# Changes to a nanobody against an EthD domain-containing protein

This site asks a binder to deal with oily and charged surfaces side by side. On the target, an EthD domain-containing protein from Actinomycetes, leucines and valines from helix and strand lie near loops carrying glutamate and arginine. A nanobody has to cover the former while accommodating the latter.

Target sequence: MTNAIMVVKTNPVGGREDEFNAWYSGQHVPEILRVPGFVGARRYVALDQPVDDGGDAGFRYVAIYEIEGPVPDALAALGAAGIEPSPAMDERTSVAVYTTFPPKP

Starting nanobody: QVQLVESGGGLVRPGGSLRLSCAASGSRRAIFIMGWYRQAPGKQRELVARIILSGATDYADSVKGRFTISRDNAKNAVYLQMNSLKPEDTAVYYCNAQLYFDLKTQYWGQGTQVTVSS

The two are predicted to dock like this:
């Protein structure tokens, strides 16, 4: 039973979008799903060109990971996994974690 | 390359307060975990407080109720409010960070001295 999601927003480096998507879907998502507690993933692409306001907007791609079990344990395991970046991914990123609503007591 | 710069250390009497700050620069990647560790002379570095992306916190038992960690994601900064300071809190305090998309690497600051004495 999923009890949290991790929402990751990213952009490709200009001119490297195909490489970015191949790496993200073919390597990165599977790497995350091998981390204990991460049980599902789905990727989305912006319907319209996003407006970059310097904050959480302006990202073309979203990955949503489903977390099962204790969130702190899953995030600690992710931190220990040694997962590395791709040079095809732009350095600006956004990551947030959301729990079920209503929140557990 | 990420650089962490600590500030706010100093000399304070028992019962006093200090606020440590740490700013991260050199990367626009989301910082996954930020925290504070400390090392007293002749002792191993130990976790003091840690805060993850969700805002969840983890404290050493010896500081619970006296220290509060917080973060400002817009500034890539982490803060440690230290109240009711005791002589045993005397140590060099180090900022620590792990970045999303570079999770095997821990980044460390140079440390800031906190001295609690009469």
């Amino acid at each position: 039973m999923t009890n949290a999601i991790m929402v990751v927003k990213t952009n490709p480096v200009g001119g490297r979008e195909d490489e970015f998507n191949a790496w993200y879907s073919g390597q990165h998502v599977p790497e995350i799903l091998r981390v204990p507690g991460f049980v599902g993933a789905r990727r989305y692409v912006a319907l319209d060109q996003p407006v970059d306001d310097g904050g959480d907007a302006g990202f073309r791609y979203v990955a949503i990971y489903e977390i099962e079990g204790p969130v702190p344990d899953a995030l600690a395991a992710l931190g220990a996994a040694g997962i590395e970046p791709s040079p095809a991914m732009d350095e600006r990123t956004s990551v947030a974690v959301y729990t079920t609503f209503p929140p557990k007591p | 390359q990420v650089q962490l710069v600590e500030s706010g250390g100093g000399l304070v009497r028992p019962g006093g307060s200090l606020r440590l700050s740490c700013a991260a620069s050199g990367s626009r990647r989301a910082i996954f975990i930020m925290g504070w560790y400390r090392q007293a002379p002749g002792k191993q570095r130990e976790l003091v407080a840690r805060i993850i992306l969700s805002g969840a916190t983890d404290y050493a038992d010896s500081v619970k109720g006296r220290f509060t960690i917080s973060r400002d994601n817009a500034k890539n900064a982490v803060y440690l409010q230290m109240n009711s300071l005791k002589p045993e809190d005397t140590a060099v305090y180090y900022c620590n960070a792990q970045l999303y998309f570079d999770l095997k690497t821990q980044y460390w600051g140079q440390g800031t001295q906190v001295t609690v004495s009469s």

Numbering is sequential along each chain and follows no antibody scheme. All structures and outcomes here come from computation, with nothing measured at the bench. Each mutant is built on the baseline, the best design up to that point, and compared with it.

## 1. Position 28

With tyrosine in place of Arg28 in the binder's CDR1, the modelled interface deteriorates. The arginine lies against the target's Arg92, despite their like charges, and makes a backbone hydrogen bond with Thr93. Removing that repulsion might seem helpful, but the mutant has no reliable pose to show why it fares worse. Arg28 stays.

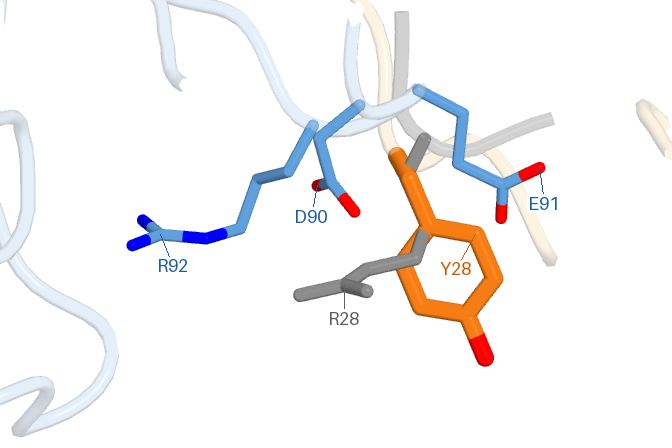
Tyrosine (orange) in place of Arg28 (gray), with the target's Asp90, Glu91 and Arg92 (blue). Here and below, any dashes link polar atoms that lie close in one sampled model; the text follows the consensus of the predictions, so the two can differ.

## 2. Positions 52, 101 and 104

The binder takes valine in place of Ile52, valine in place of Phe101 and tyrosine in place of Lys104, and the predicted effect is negative. In the baseline, Ile52 touches the target's Leu75, Phe101 sits among Trp23, Tyr24, His28 and their neighbours, and Lys104 forms a salt bridge with Glu84. Smaller side chains and a lost charge could each matter, but the pose is uncertain and the changes cannot be separated.

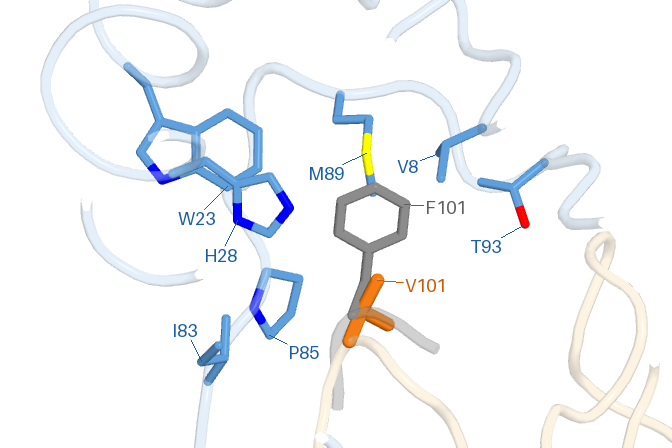
Valine in place of Phe101, laid onto the baseline pose, near the target's Trp23, His28 and Met89.

## 3. Position 102

Leucine in place of Asp102, in CDR3, makes the modelled interface deteriorate. The aspartate rests on the target's Pro85, which might look like a good partner for leucine. No dependable pose emerges; perhaps the short polar side chain better suits the shape of the binder's loop.

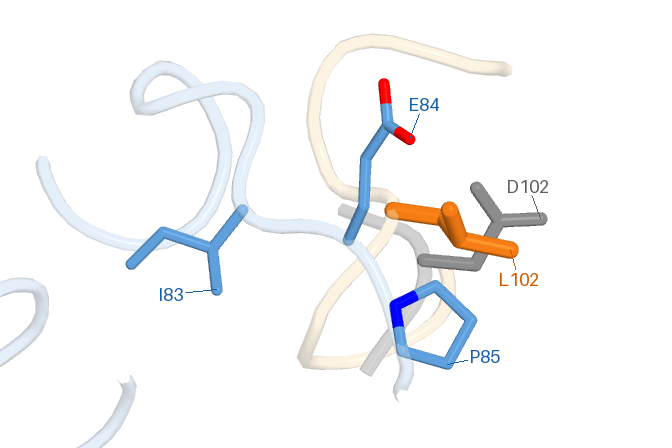
Leucine in place of Asp102, laid onto the baseline pose, beside the target's Ile83, Glu84 and Pro85.

## 4. Position 29

The predicted effect of tyrosine in place of Arg29, in CDR1, is negative. The arginine contacts the target's Pro85 and Glu91 and pairs with the Glu91 backbone. A long, positive side chain plausibly suits this acidic neighbour, though the mutant cannot be placed with confidence.

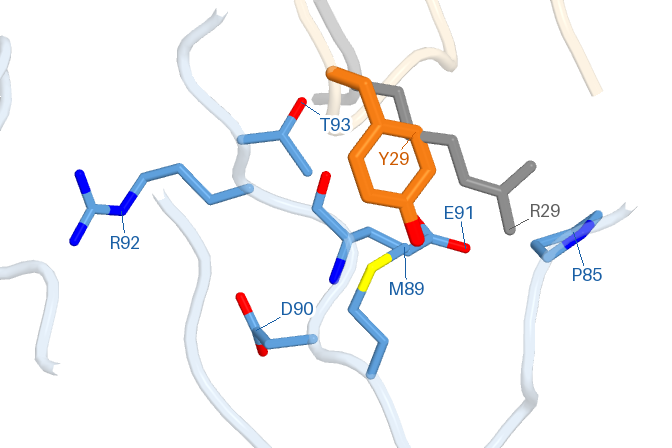
Tyrosine in place of Arg29, laid onto the baseline pose, near the target's Pro85, Asp90 and Glu91.

## 5. Position 53

Methionine in place of Leu53, in CDR2, leaves the modelled interface about level. Leucine leans on the target's Val95, and methionine is similarly hydrophobic, but its own contacts are uncertain. The baseline keeps leucine.

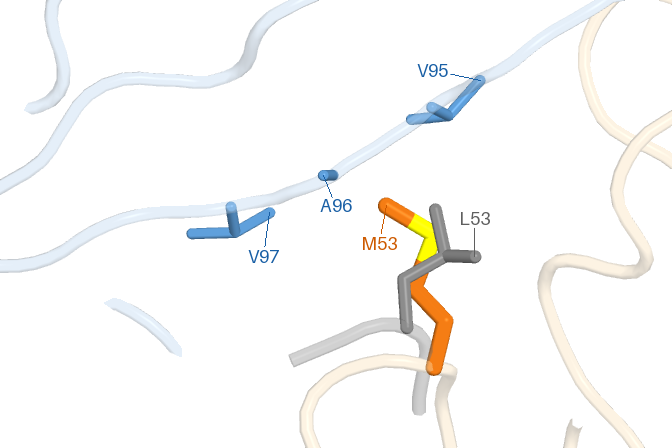
Methionine in place of Leu53, beside the target's Val95, Ala96 and Val97.

## 6. Position 100

With leucine in place of Tyr100, in CDR3, the modelled interface deteriorates. The tyrosine ring fits among the target's Met6, Val8, Leu78 and Val95. Leucine is oily enough for that company but may be too small to span it, an inference made without a trustworthy pose.

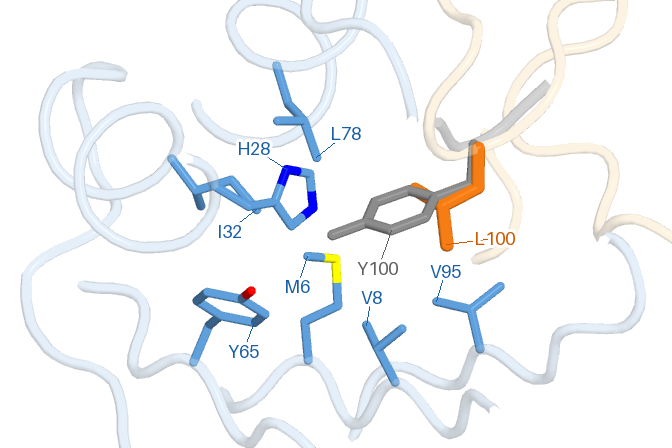
Leucine in place of Tyr100, among the target's Met6, Val8, Leu78 and Val95.

## 7. Positions 28, 53 and 101

This mutant has serine in place of Arg28, valine in place of Leu53 and tryptophan in place of Phe101. The predicted effect is negative. The side chains facing the target's Arg92 and Val95 shrink, while the already enclosed ring near Trp23 and His28 grows. Lost packing and crowding are both possible, and no firm pose distinguishes them.

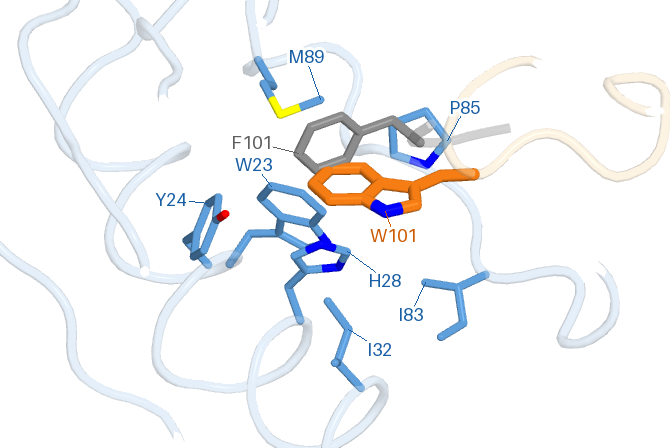
Tryptophan in place of Phe101, near the target's Trp23, Tyr24, His28 and Met89.

## 8. Position 101

Proline in place of Phe101, in CDR3, improves the modelled interface. It keeps the target's Pro85 and Met89 but gives up Val8, Thr10, Trp23, Tyr24, His28 and Thr93. The binder's Tyr100 now hydrogen-bonds to the target's His28 while leaving Leu78, and CDR2 adjusts its contacts around Pro72 and Val97.

Proline restricts the backbone, so it may hold CDR3 in a shape that outweighs the lost packing. Pro101 joins the baseline.

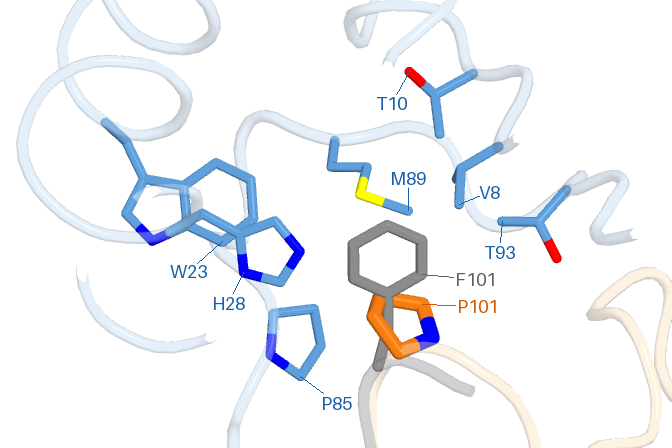
Proline in place of Phe101, with the target's Trp23, His28, Pro85 and Met89.

## 9. Position 29

The modelled interface deteriorates with aspartate in place of Arg29. Arginine lies along the target's Glu91, whereas aspartate finds no lasting partner, and the binder's neighbouring Arg28 loses its hold on the target's Arg92 and Thr93. A short, negative side chain facing a glutamate probably loosens this stretch of CDR1.

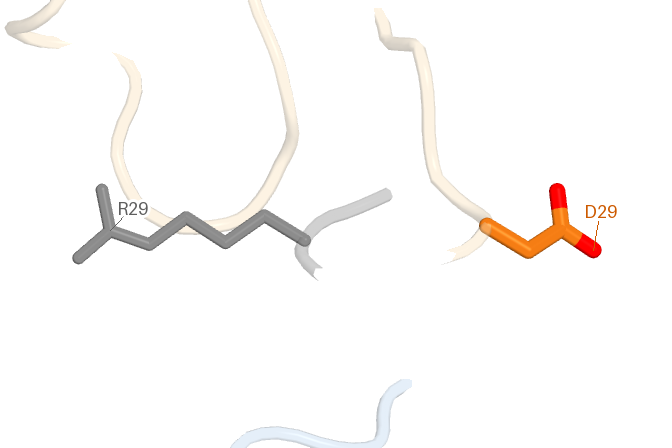
Aspartate in place of Arg29, with the old binder laid onto the new pose and no target residue close enough to draw.

## 10. Position 56

For phenylalanine in place of Ala56, in CDR2, the predicted effect is positive. Alanine reaches only the target's Pro72, while the ring also covers Val71 and Leu75, a hydrophobic helix face that plausibly rewards the added surface. The binder's Ile52 moves from the target's Pro72 to Ala76, and its Arg28 gains a salt bridge with the target's Asp52. Phe56 is carried forward.

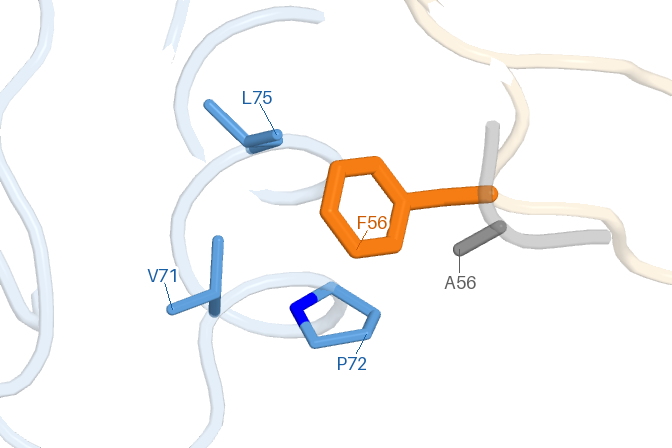
Phenylalanine in place of Ala56, by the target's Val71, Pro72 and Leu75.

## 11. Position 55

With isoleucine in place of Gly55, also in CDR2, the modelled interface improves. Neither residue touches the target consistently, and the binder's Leu53 loses a contact with the target's Leu75, so the contacts do not explain the gain. Replacing flexible glycine may steady the loop. Ile55 enters the baseline.

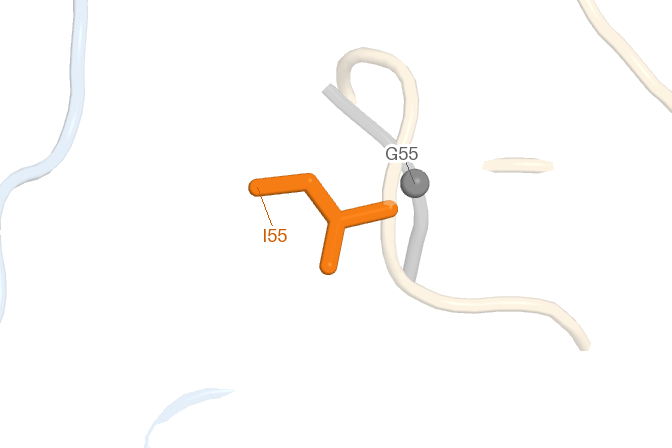
Isoleucine in place of Gly55, with no target residue close enough to draw.

## 12. Positions 29, 30 and 100

Proline in place of Arg29, threonine in place of Ala30 and arginine in place of Tyr100 together have a strongly negative predicted effect. The pose shifts, and binder residues 28 to 30 come away from the target's stretch from Glu91 to Val95, losing their hydrogen bonds with Thr93. Arg100 touches only Thr93, where tyrosine reached Val8, Val95 and His28.

Proline lacks a backbone NH, threonine adds bulk at a close contact, and arginine offers charge to an oily pocket. Any of these could contribute.

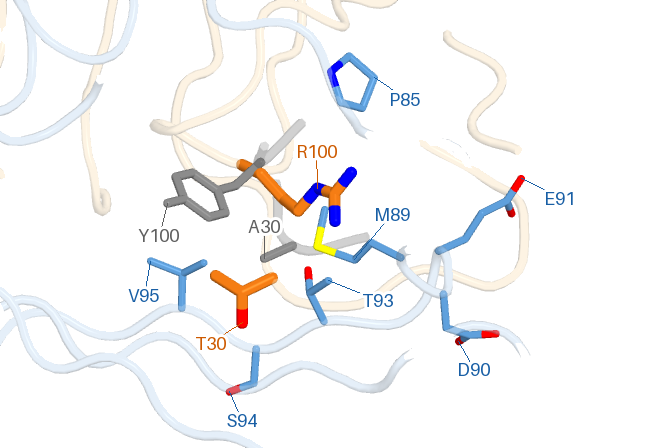
Arginine in place of Tyr100 and threonine in place of Ala30, near the target's Glu91, Thr93 and Val95.

## 13. Positions 28, 101 and 104

Given lysine in place of Arg28, asparagine in place of Pro101 and proline in place of Lys104, the modelled interface deteriorates sharply. The baseline's Arg28 pairs with the target's Asp52, Pro101 rests on Pro85 and Met89, and Lys104 holds Glu84 by charge and Ile83 through the backbone. Moving the proline could reshape CDR3, and it removes the charge at 104, but without a reliable pose no single cause stands out.

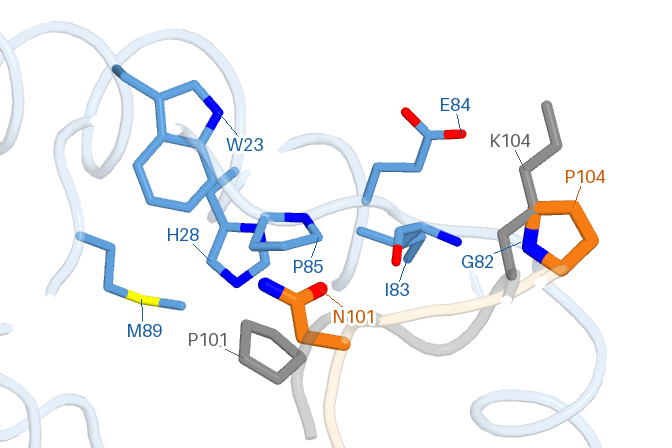
Asparagine in place of Pro101 and proline in place of Lys104, near the target's Ile83, Glu84, Pro85 and Met89.

## 14. Position 28

Tryptophan in place of Arg28 has a negative predicted effect. It preserves the packing on the target's Arg92 and the backbone bond with Thr93, and removes the like-charge pairing, but forfeits the salt bridge with the target's Asp52. Arginine's access to nearby acids appears to outweigh the repulsion, which would also fit the tyrosine result.

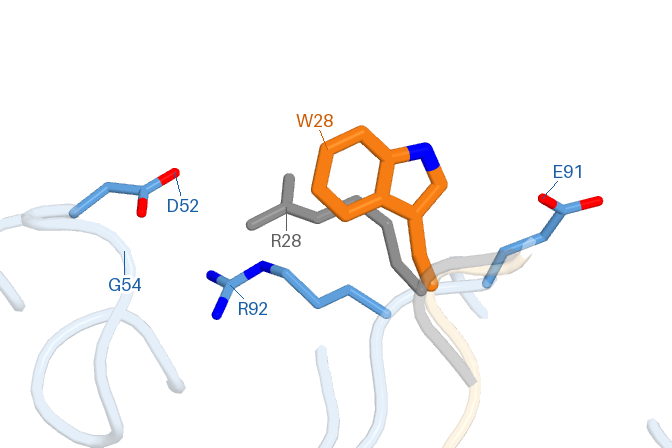
Tryptophan in place of Arg28, near the target's Asp52, Glu91 and Arg92.

## 15. Positions 52, 53 and 100

The changes are valine in place of Ile52, phenylalanine in place of Leu53 and phenylalanine in place of Tyr100; the modelled interface deteriorates. Val52 keeps the target's Leu75 but loses Ala76, while Phe53 adds Leu75 and Val95 to its Val97 contact. Phe100 gains Met6 and Leu78 but drops the hydrogen bonds to His28 and Thr93. Broader hydrophobic contact is not enough here, and the responsible change is unclear.

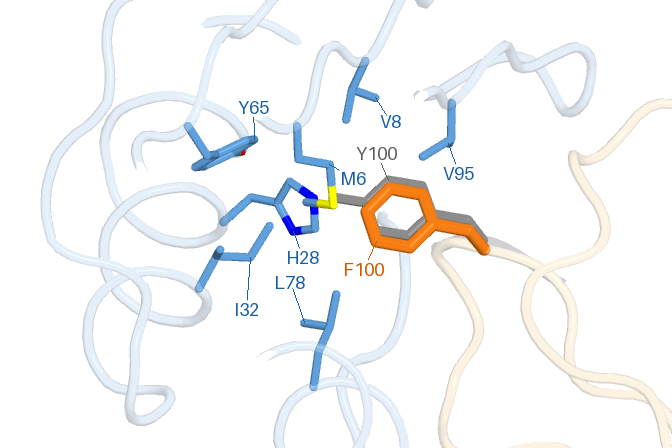
Phenylalanine in place of Tyr100, with the target's Met6, Val8, His28, Leu78 and Val95.

## 16. Position 98

The predicted effect of phenylalanine in place of Gln98, in CDR3, is roughly neutral. Glutamine's hydrogen bond to the backbone of the target's Gly79 disappears, and the ring finds no steady contact. Gains and losses elsewhere along that helix may cancel. Gln98 remains, though its bond seems dispensable.

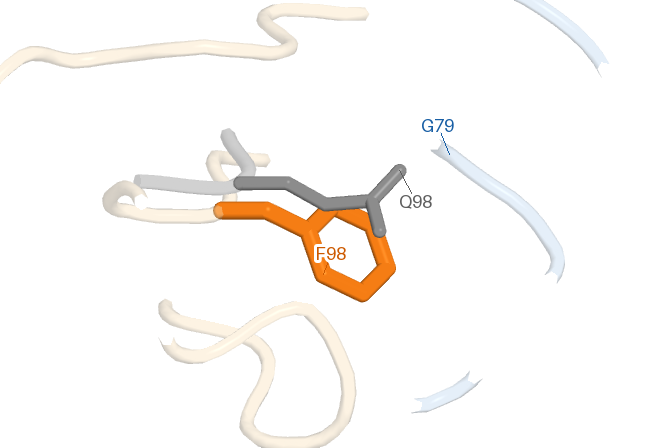
Phenylalanine in place of Gln98, beside the target's Gly79.

## 17. Positions 28, 32 and 102

With lysine in place of Arg28, proline in place of Phe32 and glycine in place of Asp102, the predicted effect is heavily negative. The binder loses the ring that covers the target's Leu75, Leu78 and Gly79, along with the side chain resting on Pro85. Lysine retains the charge at 28. Proline and glycine could both disturb their loops, but the pose is too uncertain to assign blame.

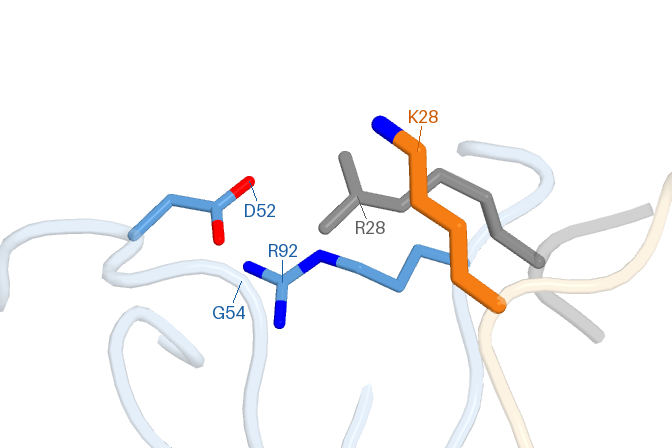
Lysine in place of Arg28, laid onto the baseline pose, near the target's Asp52, Gly54 and Arg92.

## 18. Positions 50, 56 and 100

Methionine in place of Arg50, alanine in place of Phe56 and tryptophan in place of Tyr100 together improve the modelled interface. Arg50 only grazes the target's Ala76, and methionine makes no steady contact. Ala56 keeps Pro72 but releases Val71 and Leu75, while the binder's Ile55 now meets the target's Leu75 and Val97. The binder's Phe32 trades Leu75 and Gly79 for Val95.

Trp100 gives up tyrosine's hydrogen bonds, retains the target's Val8 and Val95, and adds Met6, Ile32 and Leu78. Fuller occupation of this pocket is a plausible explanation, although no mutant isolates it. All three changes are kept.

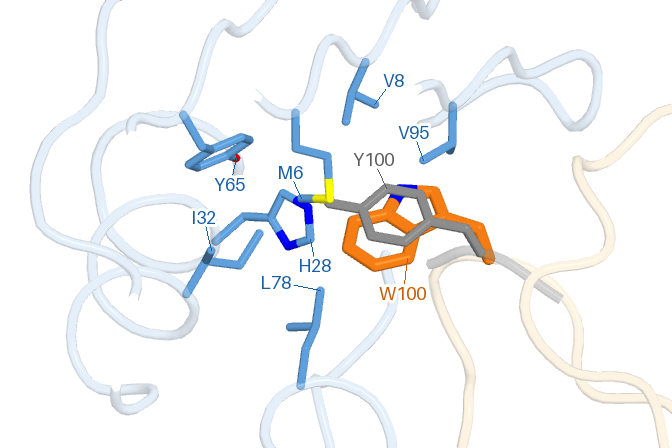
Tryptophan in place of Tyr100, among the target's Met6, Val8, Ile32, Leu78 and Val95.

## What the predictions favor

The best design overall is mutant 18, which differs from the start by Met50, Ile55, Trp100 and Pro101. Its modelled interface is confidently predicted and far better than the original.

Final nanobody: QVQLVESGGGLVRPGGSLRLSCAASGSRRAIFIMGWYRQAPGKQRELVAMIILSIATDYADSVKGRFTISRDNAKNAVYLQMNSLKPEDTAVYYCNAQLWPDLKTQYWGQGTQVTVSS

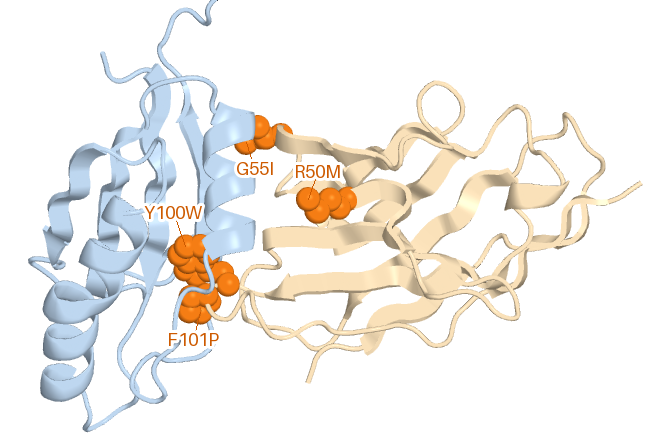
The final complex, with the target pale blue, the binder pale orange and side chains that differ from the start as orange spheres.

In CDR3, the predictions favor a large aromatic at 100 for the pocket lined by the target's Met6, Val8, Ile32, Leu78 and Val95, followed by proline against Pro85 and Met89. Asp102 is preferred over leucine. Lys104 keeps its salt bridge with the target's Glu84, though it is never tested alone.

In CDR1, they favor arginines at 28 and 29 by the target's Glu91, now the salt-bridge partner of Arg28. Small Ala30 lies close along the target's Thr93 to Val95, and the binder's Phe32 covers Leu78 and Val95; both change only in combination.

In CDR2, they favor hydrophobic cover for the target's Pro72, Leu75, Ala76 and Val97, supplied by the binder's Ile52, Ile55 and Ala56. Phenylalanine at 56 helps in one setting but is not essential.

The changes the predictions discourage are aromatics at 28 or 29, an acid at 29, leucine at 100 or 102, and combinations that pull CDR1 away from its backbone hydrogen bonds with the target's Glu91 and Thr93.